Reading a minibinder's interface with Dscam2

The starting design is an 85-residue minibinder, modelled with its first strand paired along an edge strand of Dscam2 (Down syndrome cell adhesion molecule-like protein) from Entelegynae spiders.

Target sequence: MMNDIEPIRVSVFPSELQLDVGKTANFNCSIHGTPVGSVTWKKDMRLLSANQRAVFPTPTSLQVRQVKRQDSGIYQCFVNRDEFSAQASSRLIIGDLAPKMKMSFPEKIVRSGSYVSLVCVASANPAPEIKWFLDGIWPVSTRPGTLVSTYLSSNGDVISYLNFTSVDVSDSGLYQCEAFNEAGSVKHARRLNVFGQLFIRPLNNLTALADSRFSVSCPFGGFPFDSISWKRGM

Starting binder: MILEFLQESLSKKYKIEGVSFNKKKKELYVFVFDKENGEITKKRGNIKEFIKKLKKKNKKSKPIAYLDEKGRVYLNYDNESFLLE

The predicted pose of the binder on its target:
Amino acid sequence: MMNDIEPIRVSVFPSELQLDVGKTANFNCSIHGTPVGSVTWKKDMRLLSANQRAVFPTPTSLQVRQVKRQDSGIYQCFVNRDEFSAQASSRLIIGDLAPKMKMSFPEKIVRSGSYVSLVCVASANPAPEIKWFLDGIWPVSTRPGTLVSTYLSSNGDVISYLNFTSVDVSDSGLYQCEAFNEAGSVKHARRLNVFGQLFIRPLNNLTALADSRFSVSCPFGGFPFDSISWKRGM
Amino acid sequence: MILEFLQESLSKKYKIEGVSFNKKKKELYVFVFDKENGEITKKRGNIKEFIKKLKKKNKKSKPIAYLDEKGRVYLNYDNESFLLE
Repeated sequence: MMNDIEPIRVSVFPSELQLDVGKTANFNCSIHGTPVGSVTWKKDMRLLSANQRAVFPTPTSLQVRQVKRQDSGIYQCFVNRDEFSAQASSRLIIGDLAPKMKMSFPEKIVRSGSYVSLVCVASANPAPEIKWFLDGIWPVSTRPGTLVSTYLSSNGDVISYLNFTSVDVSDSGLYQCEAFNEAGSVKHARRLNVFGQLFIRPLNNLTALADSRFSVSCPFGGFPFDSISWKRGM
Repeated sequence: MILEFLQESLSKKYKIEGVSFNKKKKELYVFVFDKENGEITKKRGNIKEFIKKLKKKNKKSKPIAYLDEKGRVYLNYDNESFLLE
């Protein structure tokens, strides 16, 4: 026989949960001592009611499906019995979603004077920034005759076009789009080949520490071409 | 009266498992979990004076129960702290 009434002890498992957007959060409220039939759940001190994403699979559990960033917060269960009230908390943290490339452009072979459009489509949360590069290092924004247009679509994807109104042989090269946010980045690179005389795009002089790893790309344009080789210069 | 607390911990070793309040006696029980050994310690104190402060202040502020690095429990409301003894 218990002496006087013991305080109700409750706990929430897990006490902290970190998930990516789109996952399912599961919380259980454990009641220690004399059982009660059900608990009350609150998010950020407001009563949490069942809806399409928030459901109560058992009288003491909570499930939040397809979590969004706004689902982050403090989730609490509450229990009352006799003169006691008891509560326990869990923190839900919804992380960012790293970018994924949903659509990109293929390798193209074109004649000088042609209209060319390259496209990249990426999804992320927060929405990613998309940047375009020629030969890995040259921002395309510095080239005349190119136009970058970027939009946010109705479904939350970011769409970026790199357009050439009239390509020139000097536009030949390896084109890269890169989508990034704080959670990560993704890139896609393919050649745009424009018929014309082959050329090497100038390299800047580079400095490396002795015995360190060092890499250099060979930027070139024109088409057709067979092979590229390095030759140690003076 | 039902008291609702935000629960926080400044300690890497301890966390608040849960809080229980006796409405008749105005006594608060805070169950402190030791992450290293799995033990639960019950901290208990009368909070009648803390309740008086809640009634005097704007009710939009939310009280906080928190742990320091040594596992001591504090109640905080409107920038005032009260050690739970």

Binder Val19 and Phe21 make backbone hydrogen bonds with target Gln87 and Ser85. The binder's N-terminal loop lies across target Lys42, Met45 and Phe78, while its second strand covers target Pro7. All structures and outcomes here are model predictions, untested by experiment. Each trial makes substitutions in the binder and is compared with the parent, the best design so far.

Trial 1. Q: How does G18E with F31Y look for binding? A: Poor; predicted binding deteriorates. Binder Gly18 only grazes the target, whereas Glu18 reaches target Arg9, Val10 and Ser11, forming a salt bridge with the arginine. However, Tyr31 loses the phenylalanine's contact with target Pro7, and binder Leu3 and Lys15 lose hydrogen bonds. These losses may outweigh the bridge, but neither substitution can be blamed alone.

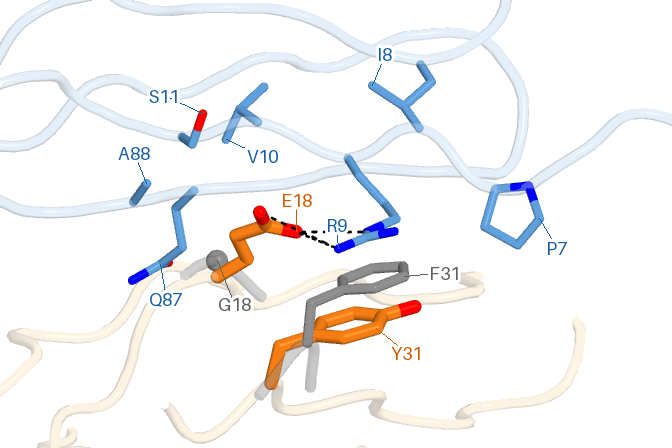
G18E and F31Y near target Pro7, Arg9 and Ser11, with old side chains gray, new ones orange and target residues blue. Only one of the repeated predictions is pictured each time, with dashes for its possible hydrogen bonds; the text counts only contacts that most of the models share.

Trial 2. Q: What does Y29F do to affinity for the target? A: It leaves predicted affinity about the same. Either ring, on the binder's second strand, rests against target Pro7 and Phe84, so the tyrosine hydroxyl seems dispensable.

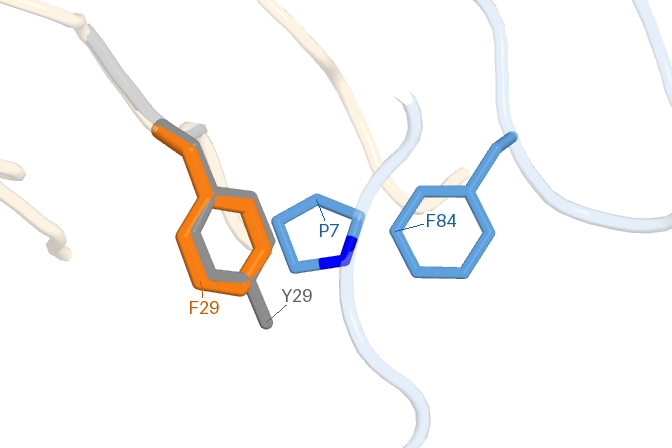
Y29F beside target Pro7 and Phe84.

Trial 3. Q: Would V19P with K24T be considered affinity-maturing? A: No, the pair severely erodes predicted affinity. Binder Pro19 keeps valine's contact and a backbone bond with target Gln87, while Thr24 all but loses the lysine's contact with target Glu83. Proline lacks an amide hydrogen and may strain the paired strand, though the contacts alone do not explain so large a drop.

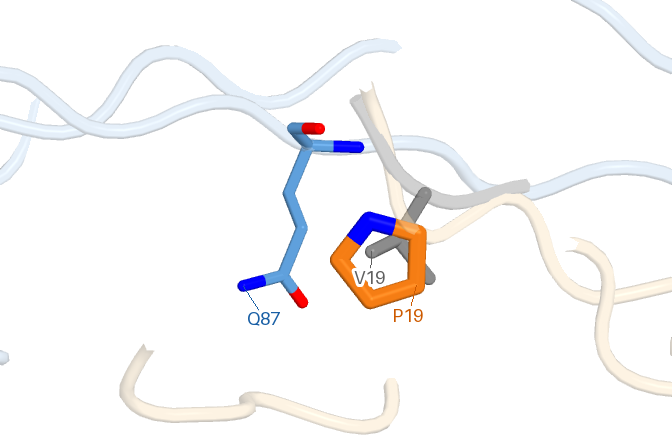
V19P beside target Gln87.

Trial 4. Q: Is E4I an improvement or a regression over the parent? A: Neither; it is predicted to perform on par. Binder Ile4 gives up glutamate's salt bridge to target Lys42 but still lies against Lys42, Met45 and Phe78. Nonpolar contact may make up for the missing charge.

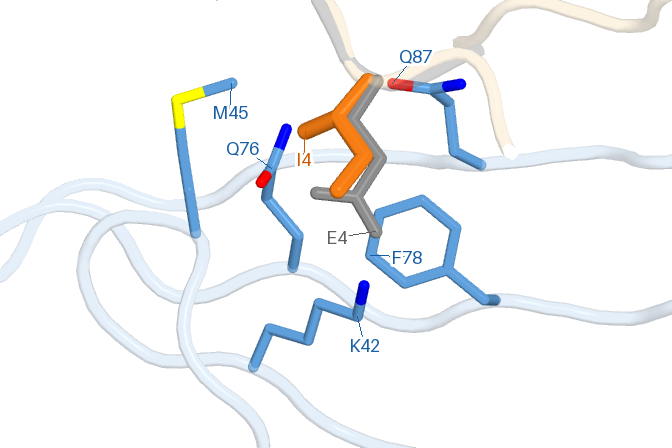
E4I among target Lys42, Met45 and Phe78.

Trial 5. Q: Should L6I with G18L be considered a gain-of-binding variant? A: No, predicted binding falls sharply. In the parent, binder Leu6 touches target Met45, and Gly18 sits close to target Val10, Gln87 and Ala88. The variant cannot be placed reliably, so its contacts are unknown. Crowding at position 18 or altered branching at position 6 could be responsible.

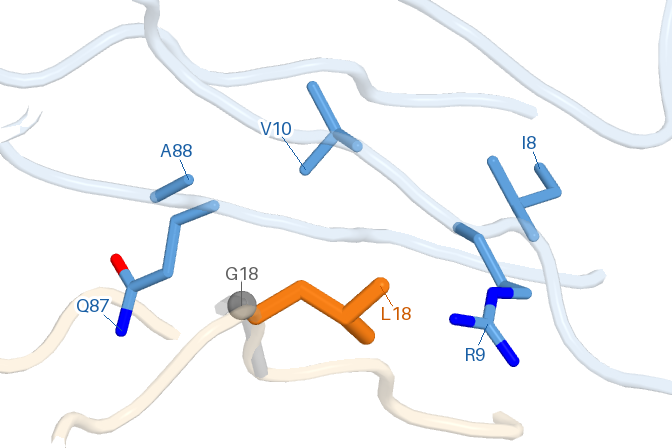
G18L near target Val10, Gln87 and Ala88.

Trial 6. Q: How does S20F look for binding? A: Unremarkable, with predicted binding essentially unchanged. Binder Ser20 hydrogen-bonds to the backbone of target Ile8; Phe20 instead spreads over target Ile5 through Ile8 and Phe84. Binder Leu3 and Lys15 lose hydrogen bonds while Lys23 gains one, so gains and losses may cancel.

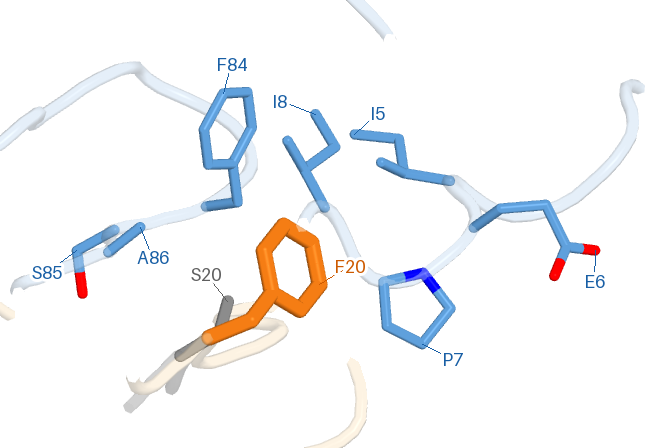
S20F near target Ile5, Pro7, Ile8 and Phe84.

Trial 7. Q: What does N22L do to affinity? A: It leaves computed affinity alone. At the end of the binder's first strand, Leu22 keeps asparagine's contact with target Phe84 and adds Glu83, which binder Lys24 relinquishes. Polar and nonpolar side chains both seem acceptable here.

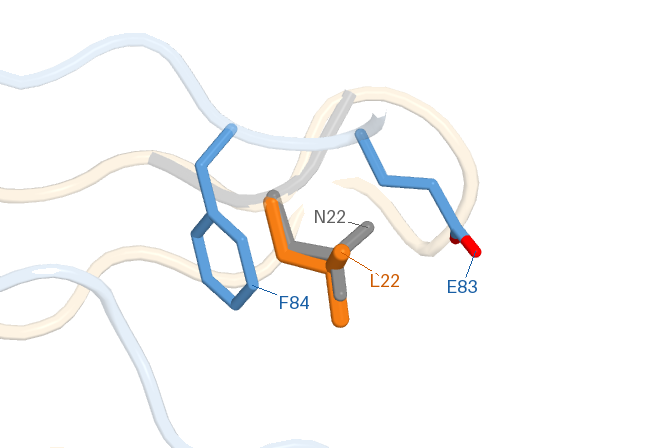
N22L beside target Glu83 and Phe84.

Trial 8. Q: Would E4H with Q7N be considered affinity-maturing? A: No, predicted affinity stays flat. Binder His4 replaces the salt bridge to target Lys42 with a hydrogen bond and still meets Met45 and Phe78. The shorter Asn7 scarcely reaches target Ser89, suggesting that glutamine's contact there contributes little.

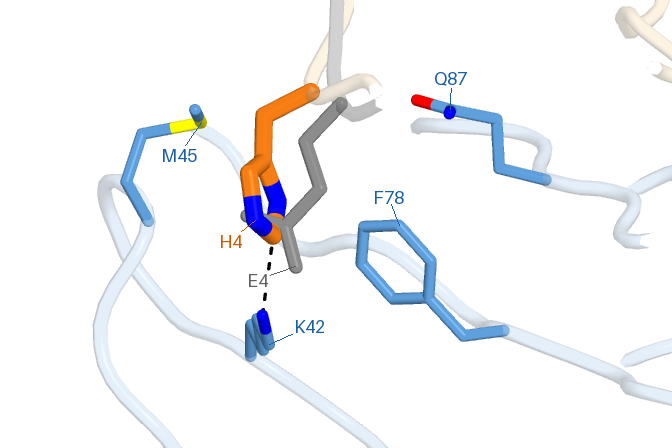
E4H among target Lys42, Met45 and Phe78.

Trial 9. Q: Is E4T an improvement or a regression? A: Neither; its modelled binding matches the parent's. Binder Thr4 hydrogen-bonds to target Lys42 and keeps glutamate's contacts with Met45 and Phe78. Again, a negative charge appears optional.

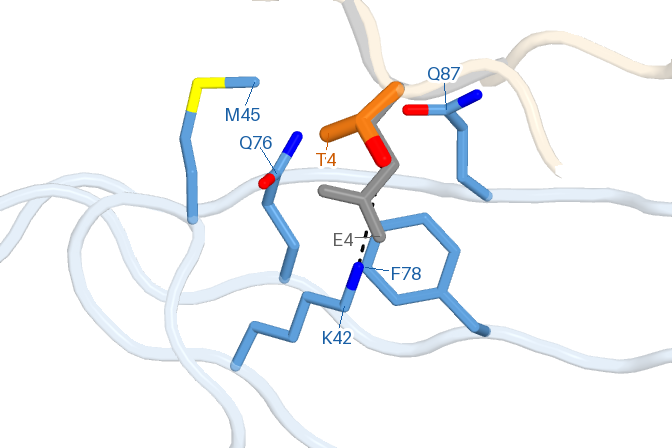
E4T among target Lys42, Met45 and Phe78.

Trial 10. Q: Should S20M with K24H be considered a gain-of-binding variant? A: No, it is predicted to lose binding. Binder Met20 trades serine's hydrogen bond for contact with target Glu6, Pro7, Phe84 and Ala86, while His24, like lysine, touches target Glu83. Binder Glu17 loses its salt bridge to target Arg9, and Tyr29 leaves target Pro7. That disturbance may matter, but cannot be assigned to either substitution.

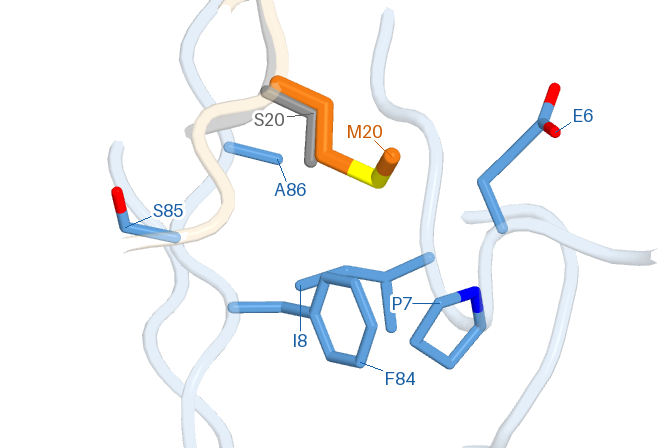
S20M near target Glu6, Pro7, Phe84 and Ala86.

Trial 11. Q: How does E17Q look for binding? A: Unremarkable; predicted binding holds steady. On the binder's first strand, Gln17 turns the salt bridge with target Arg9 into a hydrogen bond and stays against Ser11. A neutral polar partner apparently suffices.

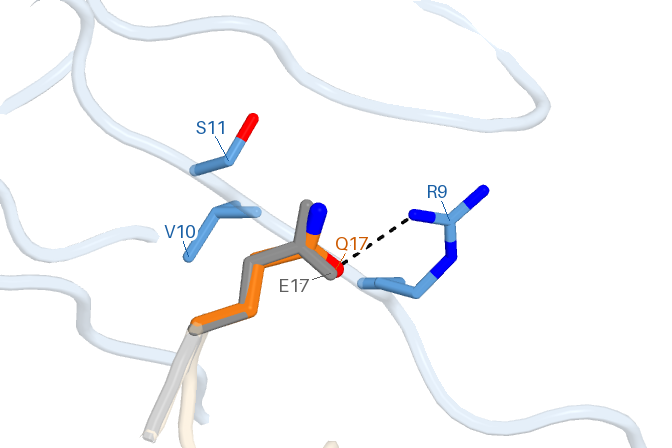
E17Q beside target Arg9 and Ser11.

Trial 12. Q: What does K15E with S20F do to affinity? A: It greatly reduces predicted affinity. The parent's Lys15 and Ser20 hydrogen-bond to target Ser15 and Ile8, respectively, but the variant has no dependable binding arrangement to compare. Since S20F alone is neutral, suspicion falls on the charge reversal at binder position 15, or on the combination.

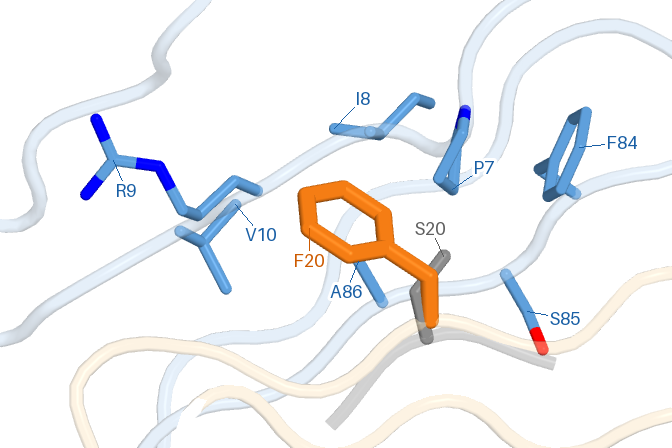
S20F near target Pro7, Ile8 and Phe84, with the variant overlaid on the parent's pose.

Trial 13. Q: Would K24R with Y29M be considered affinity-maturing? A: No, it erodes computed affinity. Binder Arg24 turns a simple contact with target Glu83 into a salt bridge, but Met29 keeps only target Pro7, losing Phe84. Given that phenylalanine is tolerated at 29, the missing ring is a plausible, unisolated cause.

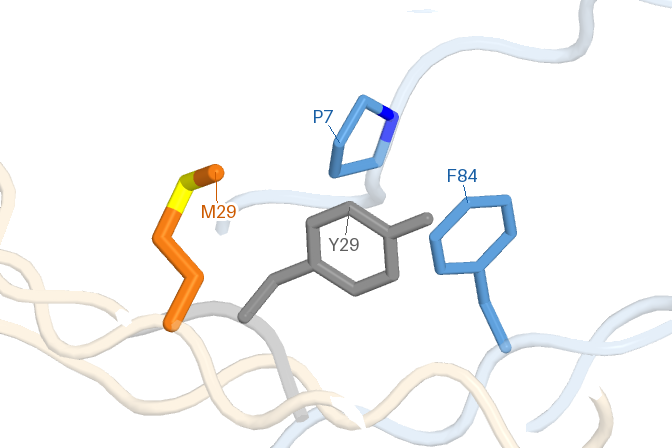
Y29M beside target Pro7 and Phe84.

Trial 14. Q: Is E4I with Q7N an improvement or a regression? A: Neither; predicted binding is on par. Binder Ile4 leaves the Lys42 patch and only brushes target Gln76 and Gln87, while Asn7 loses hold of target Ser89. Binder Lys35 and Glu36 meet target Ser104 and His188, outside the main site. These might compensate, or the loop's side chains here may simply matter little.

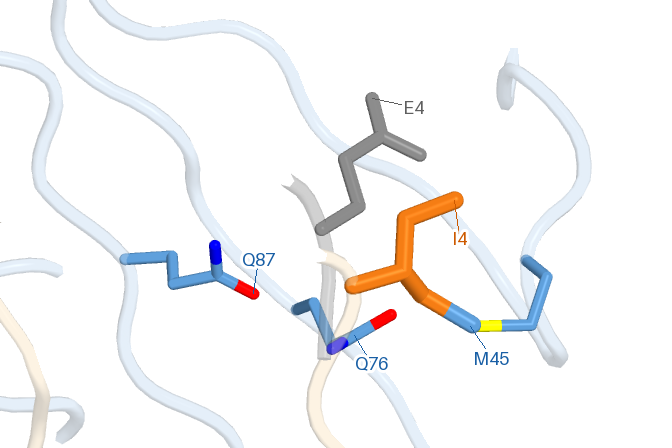
E4I near target Met45, Gln76 and Gln87.

Trial 15. Q: Should I2T be considered a gain-of-binding variant? A: No, it is neutral for predicted binding. Binder Ile2 hardly reaches target Asn80, and Thr2 makes no lasting contact, so there is probably little to lose.

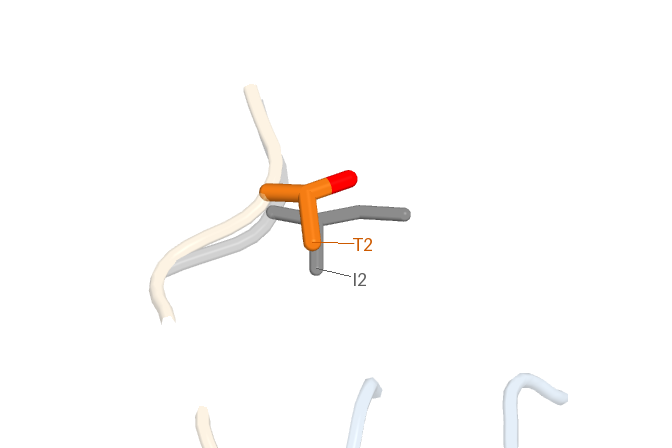
I2T, with no target residue close enough to draw.

Trial 16. Q: How does L6A with S20H look for binding? A: Very poor; predicted binding deteriorates steeply. Alanine shortens the binder side chain that meets target Met45, and histidine replaces the serine bonded to target Ile8. No trustworthy pose emerges. Lost nonpolar contact or a polar ring near target Pro7 could each contribute.

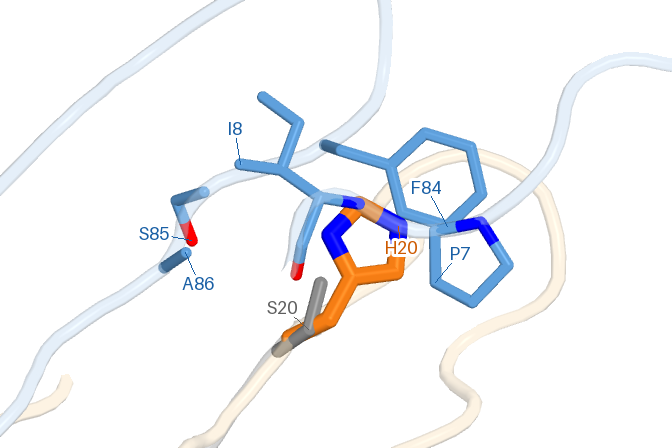
S20H near target Pro7, Ile8 and Phe84, with the variant overlaid on the parent's pose.

Trial 17. Q: What does Q7L with K62H do to affinity? A: It raises predicted affinity, and this variant replaces the starting design as parent. Binder Leu7 lightly brushes target Gln87, Ala88 and Ser89, where glutamine rested against Ser89. Binder His62, in a loop, touches target Met45 as lysine did. Less polar side chains may suit these surfaces, but the contacts do not explain the gain, and neither substitution is isolated.

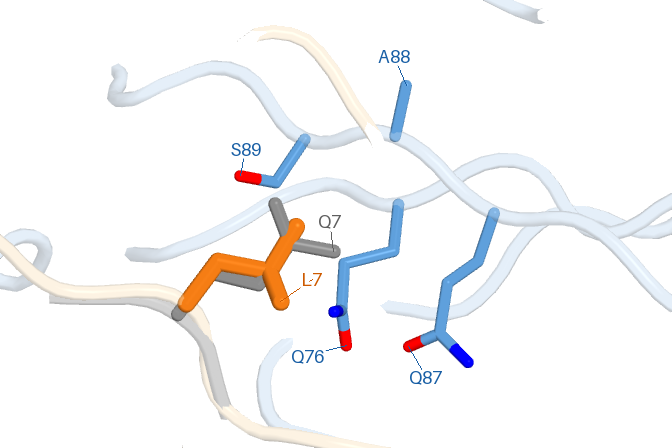
Q7L near target Gln87, Ala88 and Ser89.

Trial 18. Q: Would S20F be considered affinity-maturing in this parent? A: Yes, it matures predicted affinity and is carried forward. Binder Phe20 exchanges serine's hydrogen bond for contact with target Pro7, Ile8 and Phe84. Binder Leu6 gains target Ile74, and Leu7 gains contact and a backbone hydrogen bond with target Gln76, although Leu3 loses its bond to Gln87 and Asn22 leaves Phe84. S20F is neutral in trial 6, so its benefit seems to depend on Q7L, K62H or both.

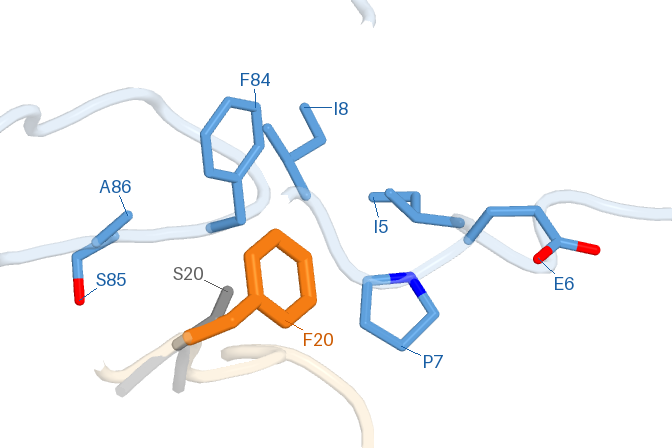
S20F near target Pro7, Ile8 and Phe84.

The best design overall carries Q7L, S20F and K62H. It is predicted to bind better than the start, with a confidently modelled interface.

Final binder: MILEFLLESLSKKYKIEGVFFNKKKKELYVFVFDKENGEITKKRGNIKEFIKKLKKKNKKSHPIAYLDEKGRVYLNYDNESFLLE

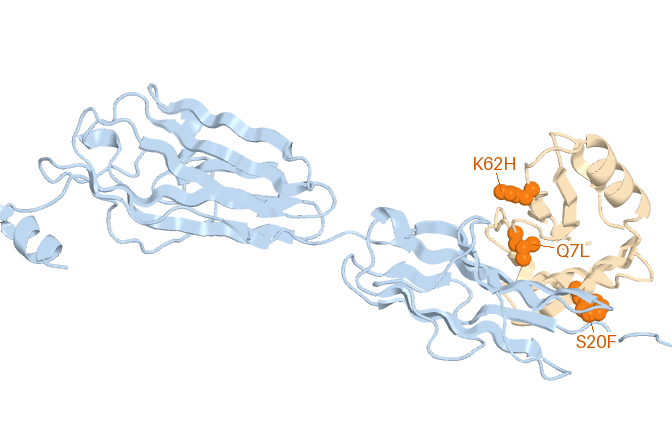
The final complex, target pale blue and binder pale orange, with side chains that differ from the start as orange spheres.

The predictions favor a binder that keeps its backbone pairing, through Val19 and Phe21, with target Gln87 and Ser85. Around target Pro7, Ile8 and Phe84, they favor aromatic rings at binder positions 20, 29 and 31. In the N-terminal loop, binder Leu6 covers target Met45 and Ile74 and Leu7 lies along target Gln76 and Ser89, while binder His62 also meets Met45; Phe20 helps only with Leu7 and His62 in place. Charge appears optional at binder position 4, facing target Lys42, and glutamate or glutamine serves at 17, facing target Arg9.

The predictions argue against proline at binder position 19, glutamate at 15, methionine at 29, methionine or histidine at 20, and replacing Leu6, Gly18 or Lys24. Each warning comes from a paired substitution and so remains tentative.